Scientist: This site on a bacterial nucleoside deaminase mixes arginines with nonpolar patches, so a binder has to accommodate both charge and grease. We start from a helical minibinder of 64 residues.

Target: MDGIATQHQKHMATALALAEESLQAGGGPFGAVIVKNNRVIGRGNNRVTLDNDPTAHAEMVAIRRACRAMNDFQLADCIIYVNCEPCPMCLAALYWAGVTAIFFAADRNDAAAIGFADNLIYQELARSPTERRIPMHQLMRTEALHGFRLWDELEDKIPY

Starting binder: MSILEKLEEKLREIFEKYGVDEDVREFFLQNELEEFKEDNYPNPTEENLEFYLSLVDDDFENLQ

Colleague: Every structure and binding outcome here is a computer prediction, not a measurement. The binder's second helix sets acidic side chains against the target's R43, R47, R65 and R68, while its third helix lies across target residues including L18 and V40. Mutations always refer to the binder, and each round is compared with the baseline, the best design so far.

Scientist: The first round is F51->Y with N62->Q. Is predicted binding stronger or weaker?

Colleague: Much weaker. F51 rests on the target's A17, L18 and E21, while N62 touches target K10 and hydrogen bonds to the backbone of N38. An added hydroxyl or a longer amide may fit poorly, but the variant has no reliable pose to show which.

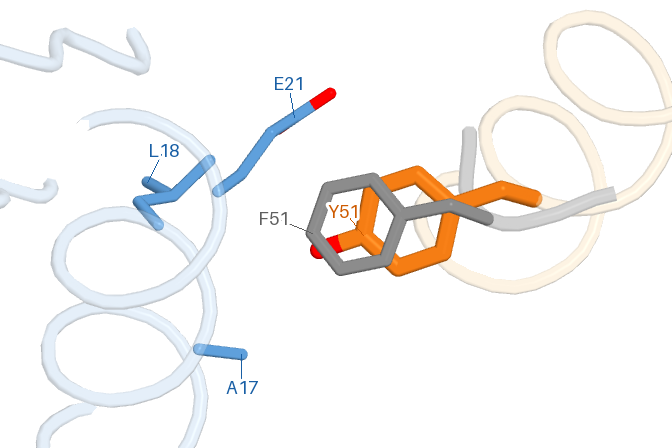
F51->Y beside target A17, L18 and E21, with the old side chain gray, the new one orange and target residues blue. Dashes in these pictures mark polar contacts in a single prediction; the text goes by what most predictions agree on, which may be fewer bonds.

Scientist: Should E35->K with L63->I count as a downgrade?

Colleague: Yes, a large predicted downgrade. E35 forms a salt bridge with target R43 and leans on R65, so lysine plausibly brings repulsion. Isoleucine also reshapes the contact with target N38 and R39.

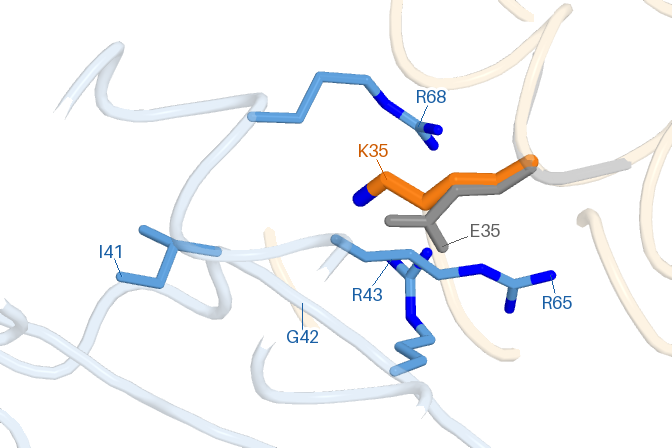
E35->K, overlaid on the baseline pose, near target R43, R65 and R68.

Scientist: True or false: with E38->K and L63->T, the binder no longer matches the baseline.

Colleague: True, it is predicted to bind far less well. E38 pairs with target R65 and R68, so reversing its charge is the likely problem, though position 63 also loses nonpolar bulk.

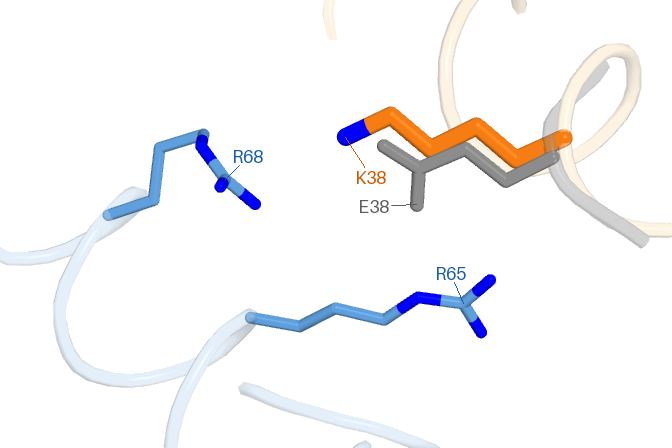
E38->K with target R65 and R68.

Scientist: What would you anticipate from E32->Q, E34->Q and F51->V?

Colleague: A decline in modelled binding. The amides remove the charge that pairs with target R43 and another at the edge of R68. Valine probably covers less of the target helix than phenylalanine does.

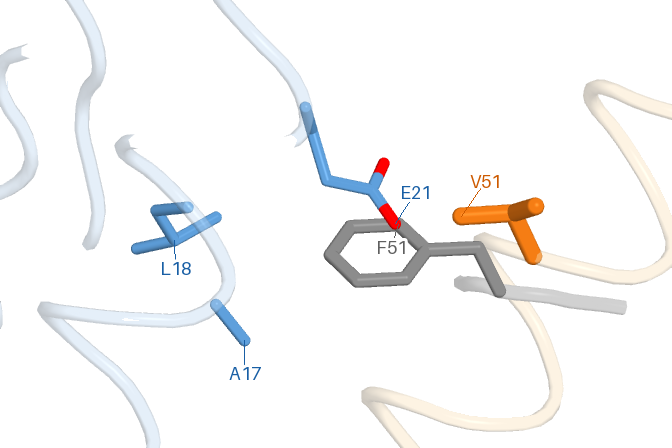
F51->V beside target A17, L18 and E21.

Scientist: Does D39->E with Y52->L retain less affinity?

Colleague: Yes, less is predicted. D39 bridges target R47 and R65, and glutamate keeps the charge but may place it badly. Leucine also cannot make Y52's hydrogen bond to target R43.

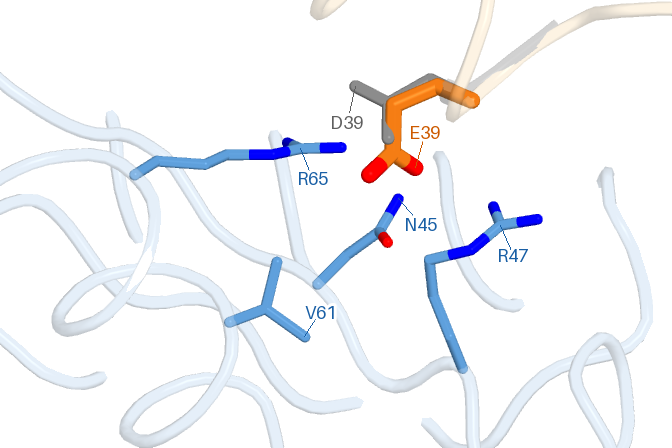
D39->E, overlaid on the baseline pose, near target N45, R47 and R65.

Scientist: Is binding preserved, improved or reduced after E38->W and D59->F?

Colleague: Sharply reduced, in the prediction. E38 pairs with target R65 and R68, and D59 with R43. Aromatic rings can stack on arginine, but these apparently fail to make up for the acids.

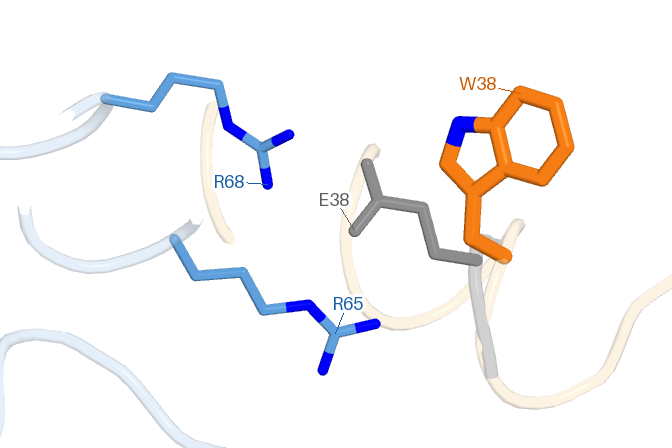
E38->W, overlaid on the baseline pose, near target R65 and R68.

Scientist: Stronger or weaker with N31->S, D39->S and L55->S?

Colleague: Predicted binding is far weaker. N31 only grazes the target, so the likelier costs are D39's salt bridges and L55's nonpolar contact with target L18. Serine supplies neither charge nor bulk.

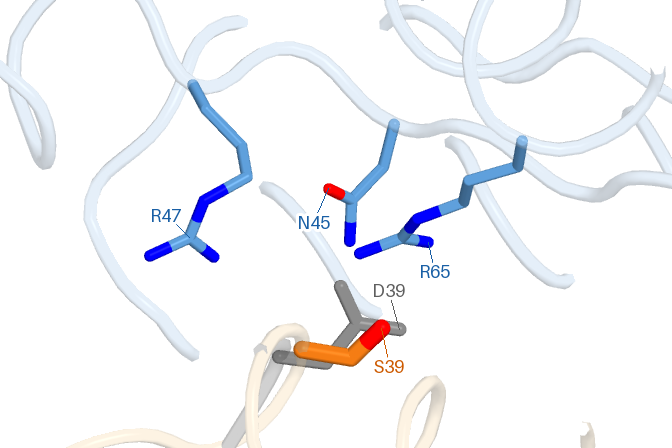
D39->S, overlaid on the baseline pose, near target N45, R47 and R65.

Scientist: Is N31->E with L55->Q a step down?

Colleague: Yes, a long way down in predicted binding. Glutamine puts a polar group against target L18, which may be costly. The acid at 31, near target R68 and A69, could also contribute, and no dependable pose settles it.

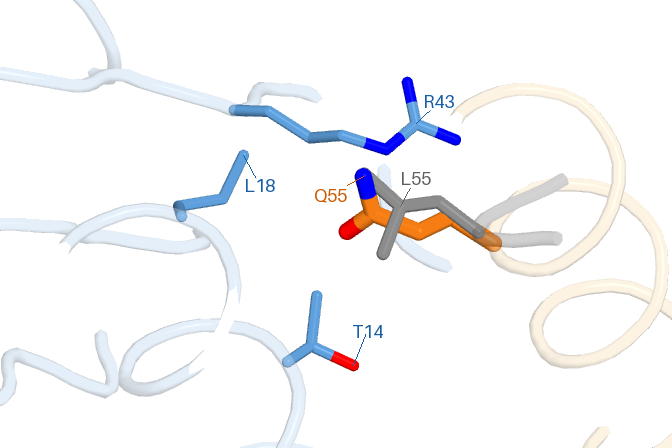
L55->Q among target T14, L18 and R43.

Scientist: True or false: E32->N with E35->S falls short of the baseline.

Colleague: True, modelled binding is poorer. Both glutamates pair with target R43. Short, neutral replacements give up that attraction and probably offer little packing in return.

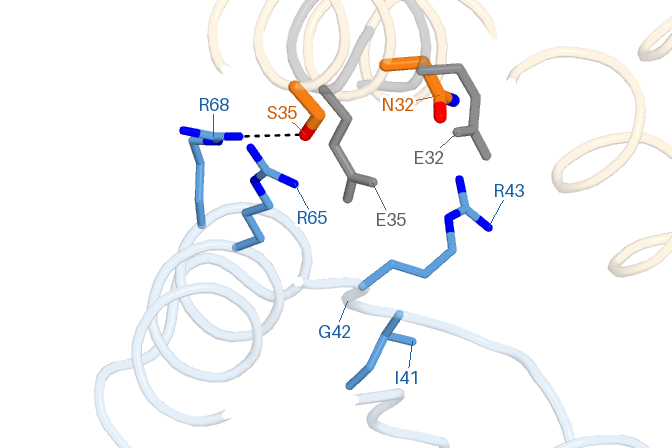
E32->N and E35->S near target G42, R43 and R65.

Scientist: What do you expect from E32->Y, D39->Q and F51->M?

Colleague: A steep predicted decline. The acids facing target R43, R47 and R65 become neutral, and a flexible chain replaces the ring on target L18. Any of these could be responsible.

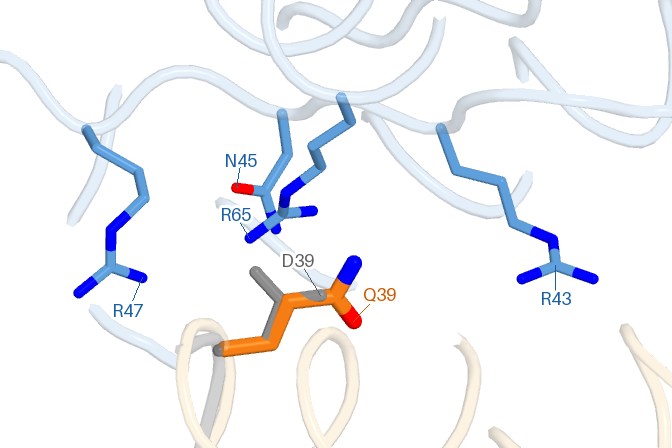
D39->Q, overlaid on the baseline pose, near target R43, R47 and R65.

Scientist: Does affinity fall with E47->S and D59->S?

Colleague: No, it is predicted to stay about the same, so the baseline stands. Binder position 47 has no lasting contact either way. S59 still touches target V40, while both the salt bridge from 59 and Y52's hydrogen bond to target R43 disappear. Those bonds seem dispensable here.

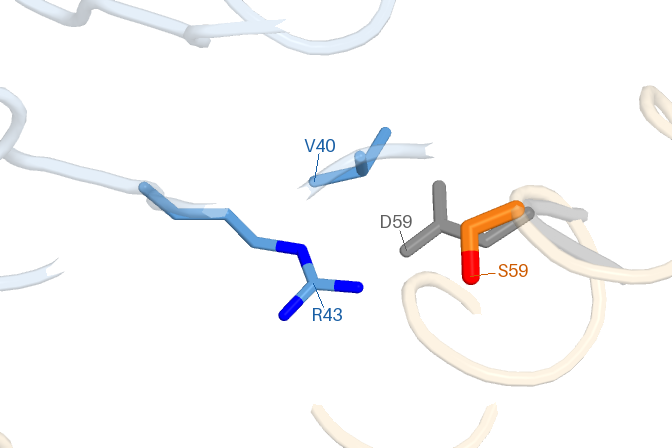
D59->S with target V40 and R43.

Scientist: Do E32->K, F51->A and F60->R preserve, improve or reduce binding?

Colleague: They greatly reduce it, as modelled. Lysine replaces the acid facing target R43, arginine arrives near target R39, and alanine strips away the ring on target L18. Repulsion and lost packing may both contribute.

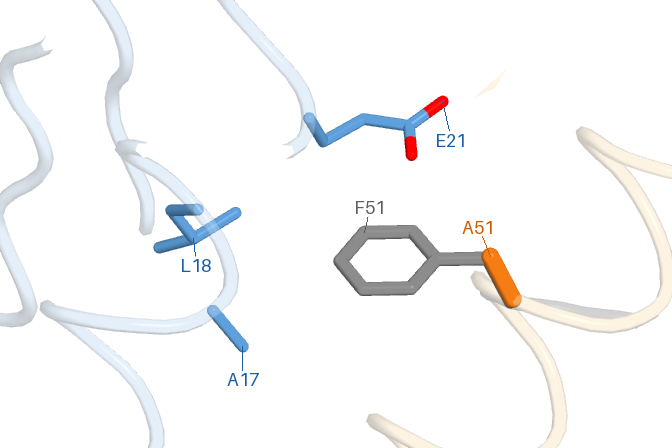
F51->A, overlaid on the baseline pose, beside target A17, L18 and E21.

Scientist: Which word fits E35->N, D39->N and D59->E, stronger or weaker?

Colleague: Weaker, by a wide predicted margin. The asparagines cannot form the old salt bridges to target R43, R47 and R65. That seems a likelier cause than lengthening the acid at 59.

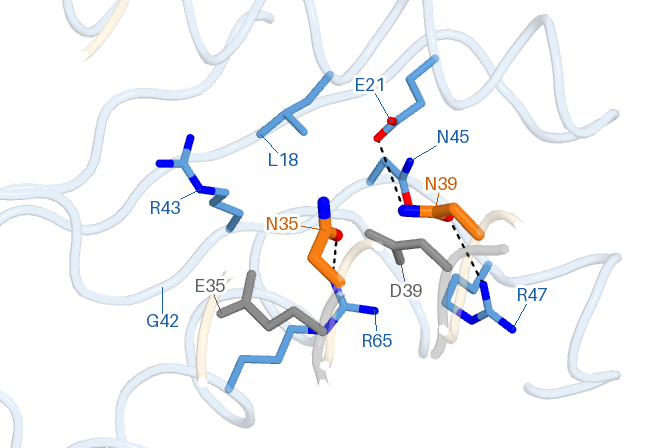
E35->N and D39->N near target R43, R47 and R65.

Scientist: Would D59->H with L63->A be a downgrade?

Colleague: Yes, a predicted one. Histidine replaces the acid by target V40 and R43, and alanine shrinks the side chain on target N38 and R39. Since serine is tolerated at 59, lost charge alone is an unconvincing explanation. The ring may fit badly.

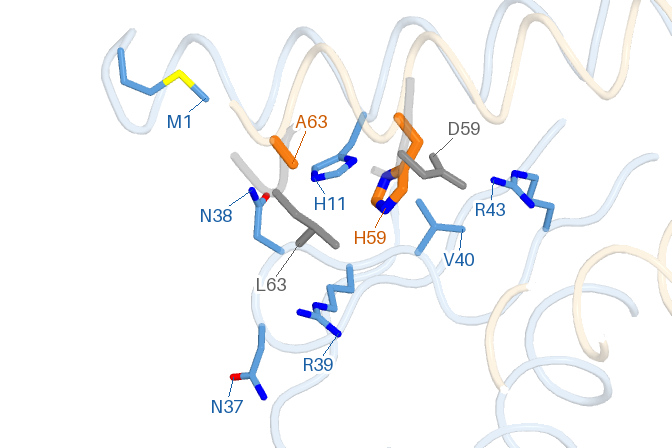
D59->H and L63->A near target N38, R39, V40 and R43.

Scientist: True or false: E35->M, F60->T and N62->L leave the binder worse off.

Colleague: False, it is predicted to bind better and becomes the baseline. M35 gives up a salt bridge but lies against target G42, R43 and R65, and arginine's long stem can suit a nonpolar partner. L62 keeps contact with target K10, though without the hydrogen bond to N38, and T60 loses a marginal contact. Binder N31 now hydrogen bonds to the backbone of target I41, and binder E38 nestles against R65. The mutations share the credit.

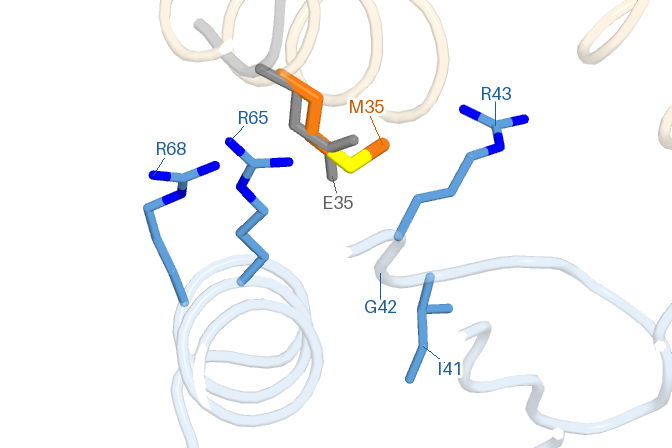
E35->M among target G42, R43 and R65.

Scientist: What would you anticipate from F27->L and Y52->T?

Colleague: An improvement in predicted binding, and both are carried forward. The contacts don't explain it. Position 27 loses its contact with target A69, position 52 only brushes target R43 before and after, and binder L55 stops resting on that arginine.

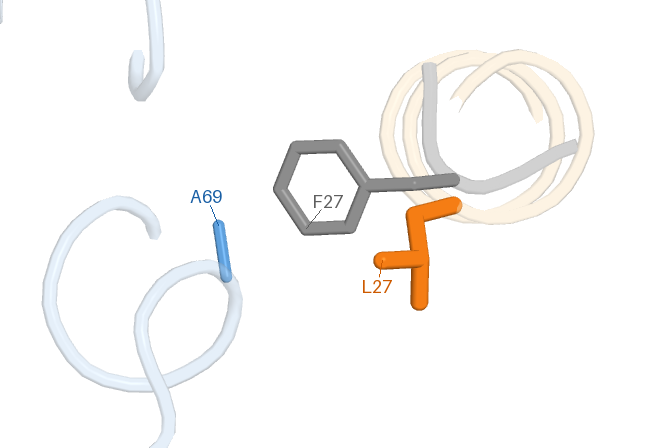
F27->L near target A69.

Scientist: Does E34->K with T52->V retain less affinity?

Colleague: Yes, far less is predicted. In this baseline E34 pairs with target R68, so lysine probably meets repulsion. Valine changes a side chain that hardly reaches the target, though its effect is not isolated.

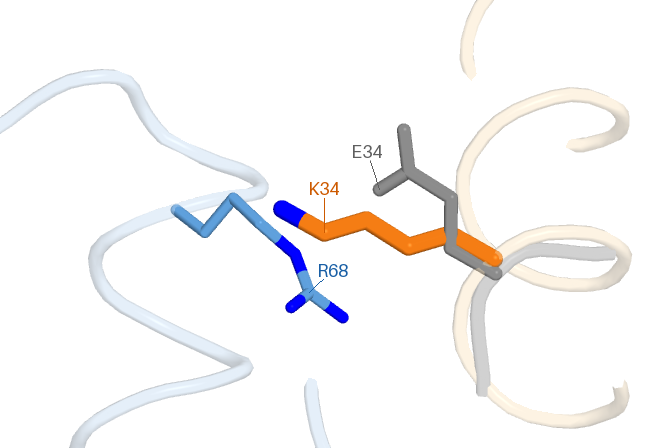
E34->K, overlaid on the baseline pose, near target R68.

Scientist: Is binding preserved, improved or reduced with F28->R, E38->M and L62->M?

Colleague: Heavily reduced, by prediction. Arginine replaces the ring lying on target R39, and M38 cannot form salt bridges with target R65 and R68. Methionine also replaces L62, which in this baseline touches target K10 and bonds through its backbone to N38. The charge changes are the likelier culprits.

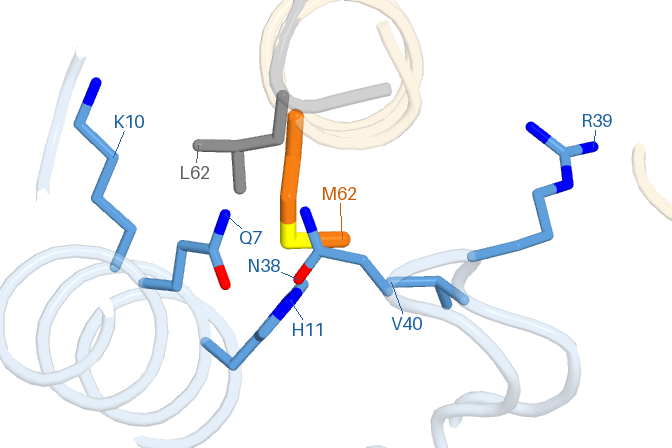
L62->M, overlaid on the baseline pose, near target Q7, K10, H11 and N38.

Scientist: Stronger or weaker with D59->E and L63->A?

Colleague: Stronger, as modelled, and both are kept. E59 retains the contact with target V40 and the salt bridge to R43, A63 still meets target R39, and binder L62 now reaches target Q7. The helix end may settle more snugly. Each mutation also appears in an earlier losing variant, so a failed combination need not condemn its parts.

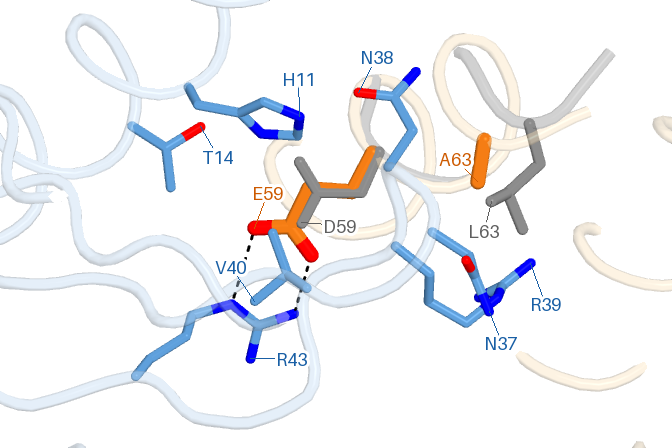
D59->E and L63->A near target R39, V40 and R43.

Scientist: Which design is best overall?

Colleague: That last one, which has a confident modelled interface and is predicted to bind far better than the start. It carries F27->L, E35->M, Y52->T, D59->E, F60->T, N62->L and L63->A.

Final binder: MSILEKLEEKLREIFEKYGVDEDVRELFLQNELEMFKEDNYPNPTEENLEFTLSLVDDETELAQ

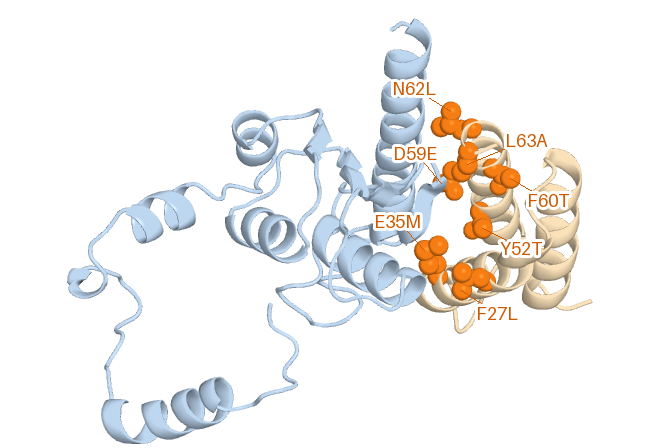
The final complex, with the target pale blue, the binder pale orange and side chains that differ from the start as orange spheres.

Scientist: So what does this target want from a binder?

Colleague: The predictions favor acids and nonpolar side chains interleaved along the arginines. Binder E32 and E59 pair with target R43, E38 with R65 and R68, and D39 with R65, although 59 can also take serine. Between them, M35 lies over target G42 and the neighboring arginines, and N31 bonds to the backbone of target I41.

Elsewhere they favor nonpolar packing: binder F28 and a small A63 on target R39, F51 on A17, L18 and E21, L55 on T14, and L62 on Q7, K10 and H11. Large aromatics appear unnecessary at 27, 52 and 60.

They argue against positive charges facing the arginines, removing the acids at 32, 38 or 39, replacing F51, and polar residues at 55. Since every round combines mutations, each of these preferences remains an inference.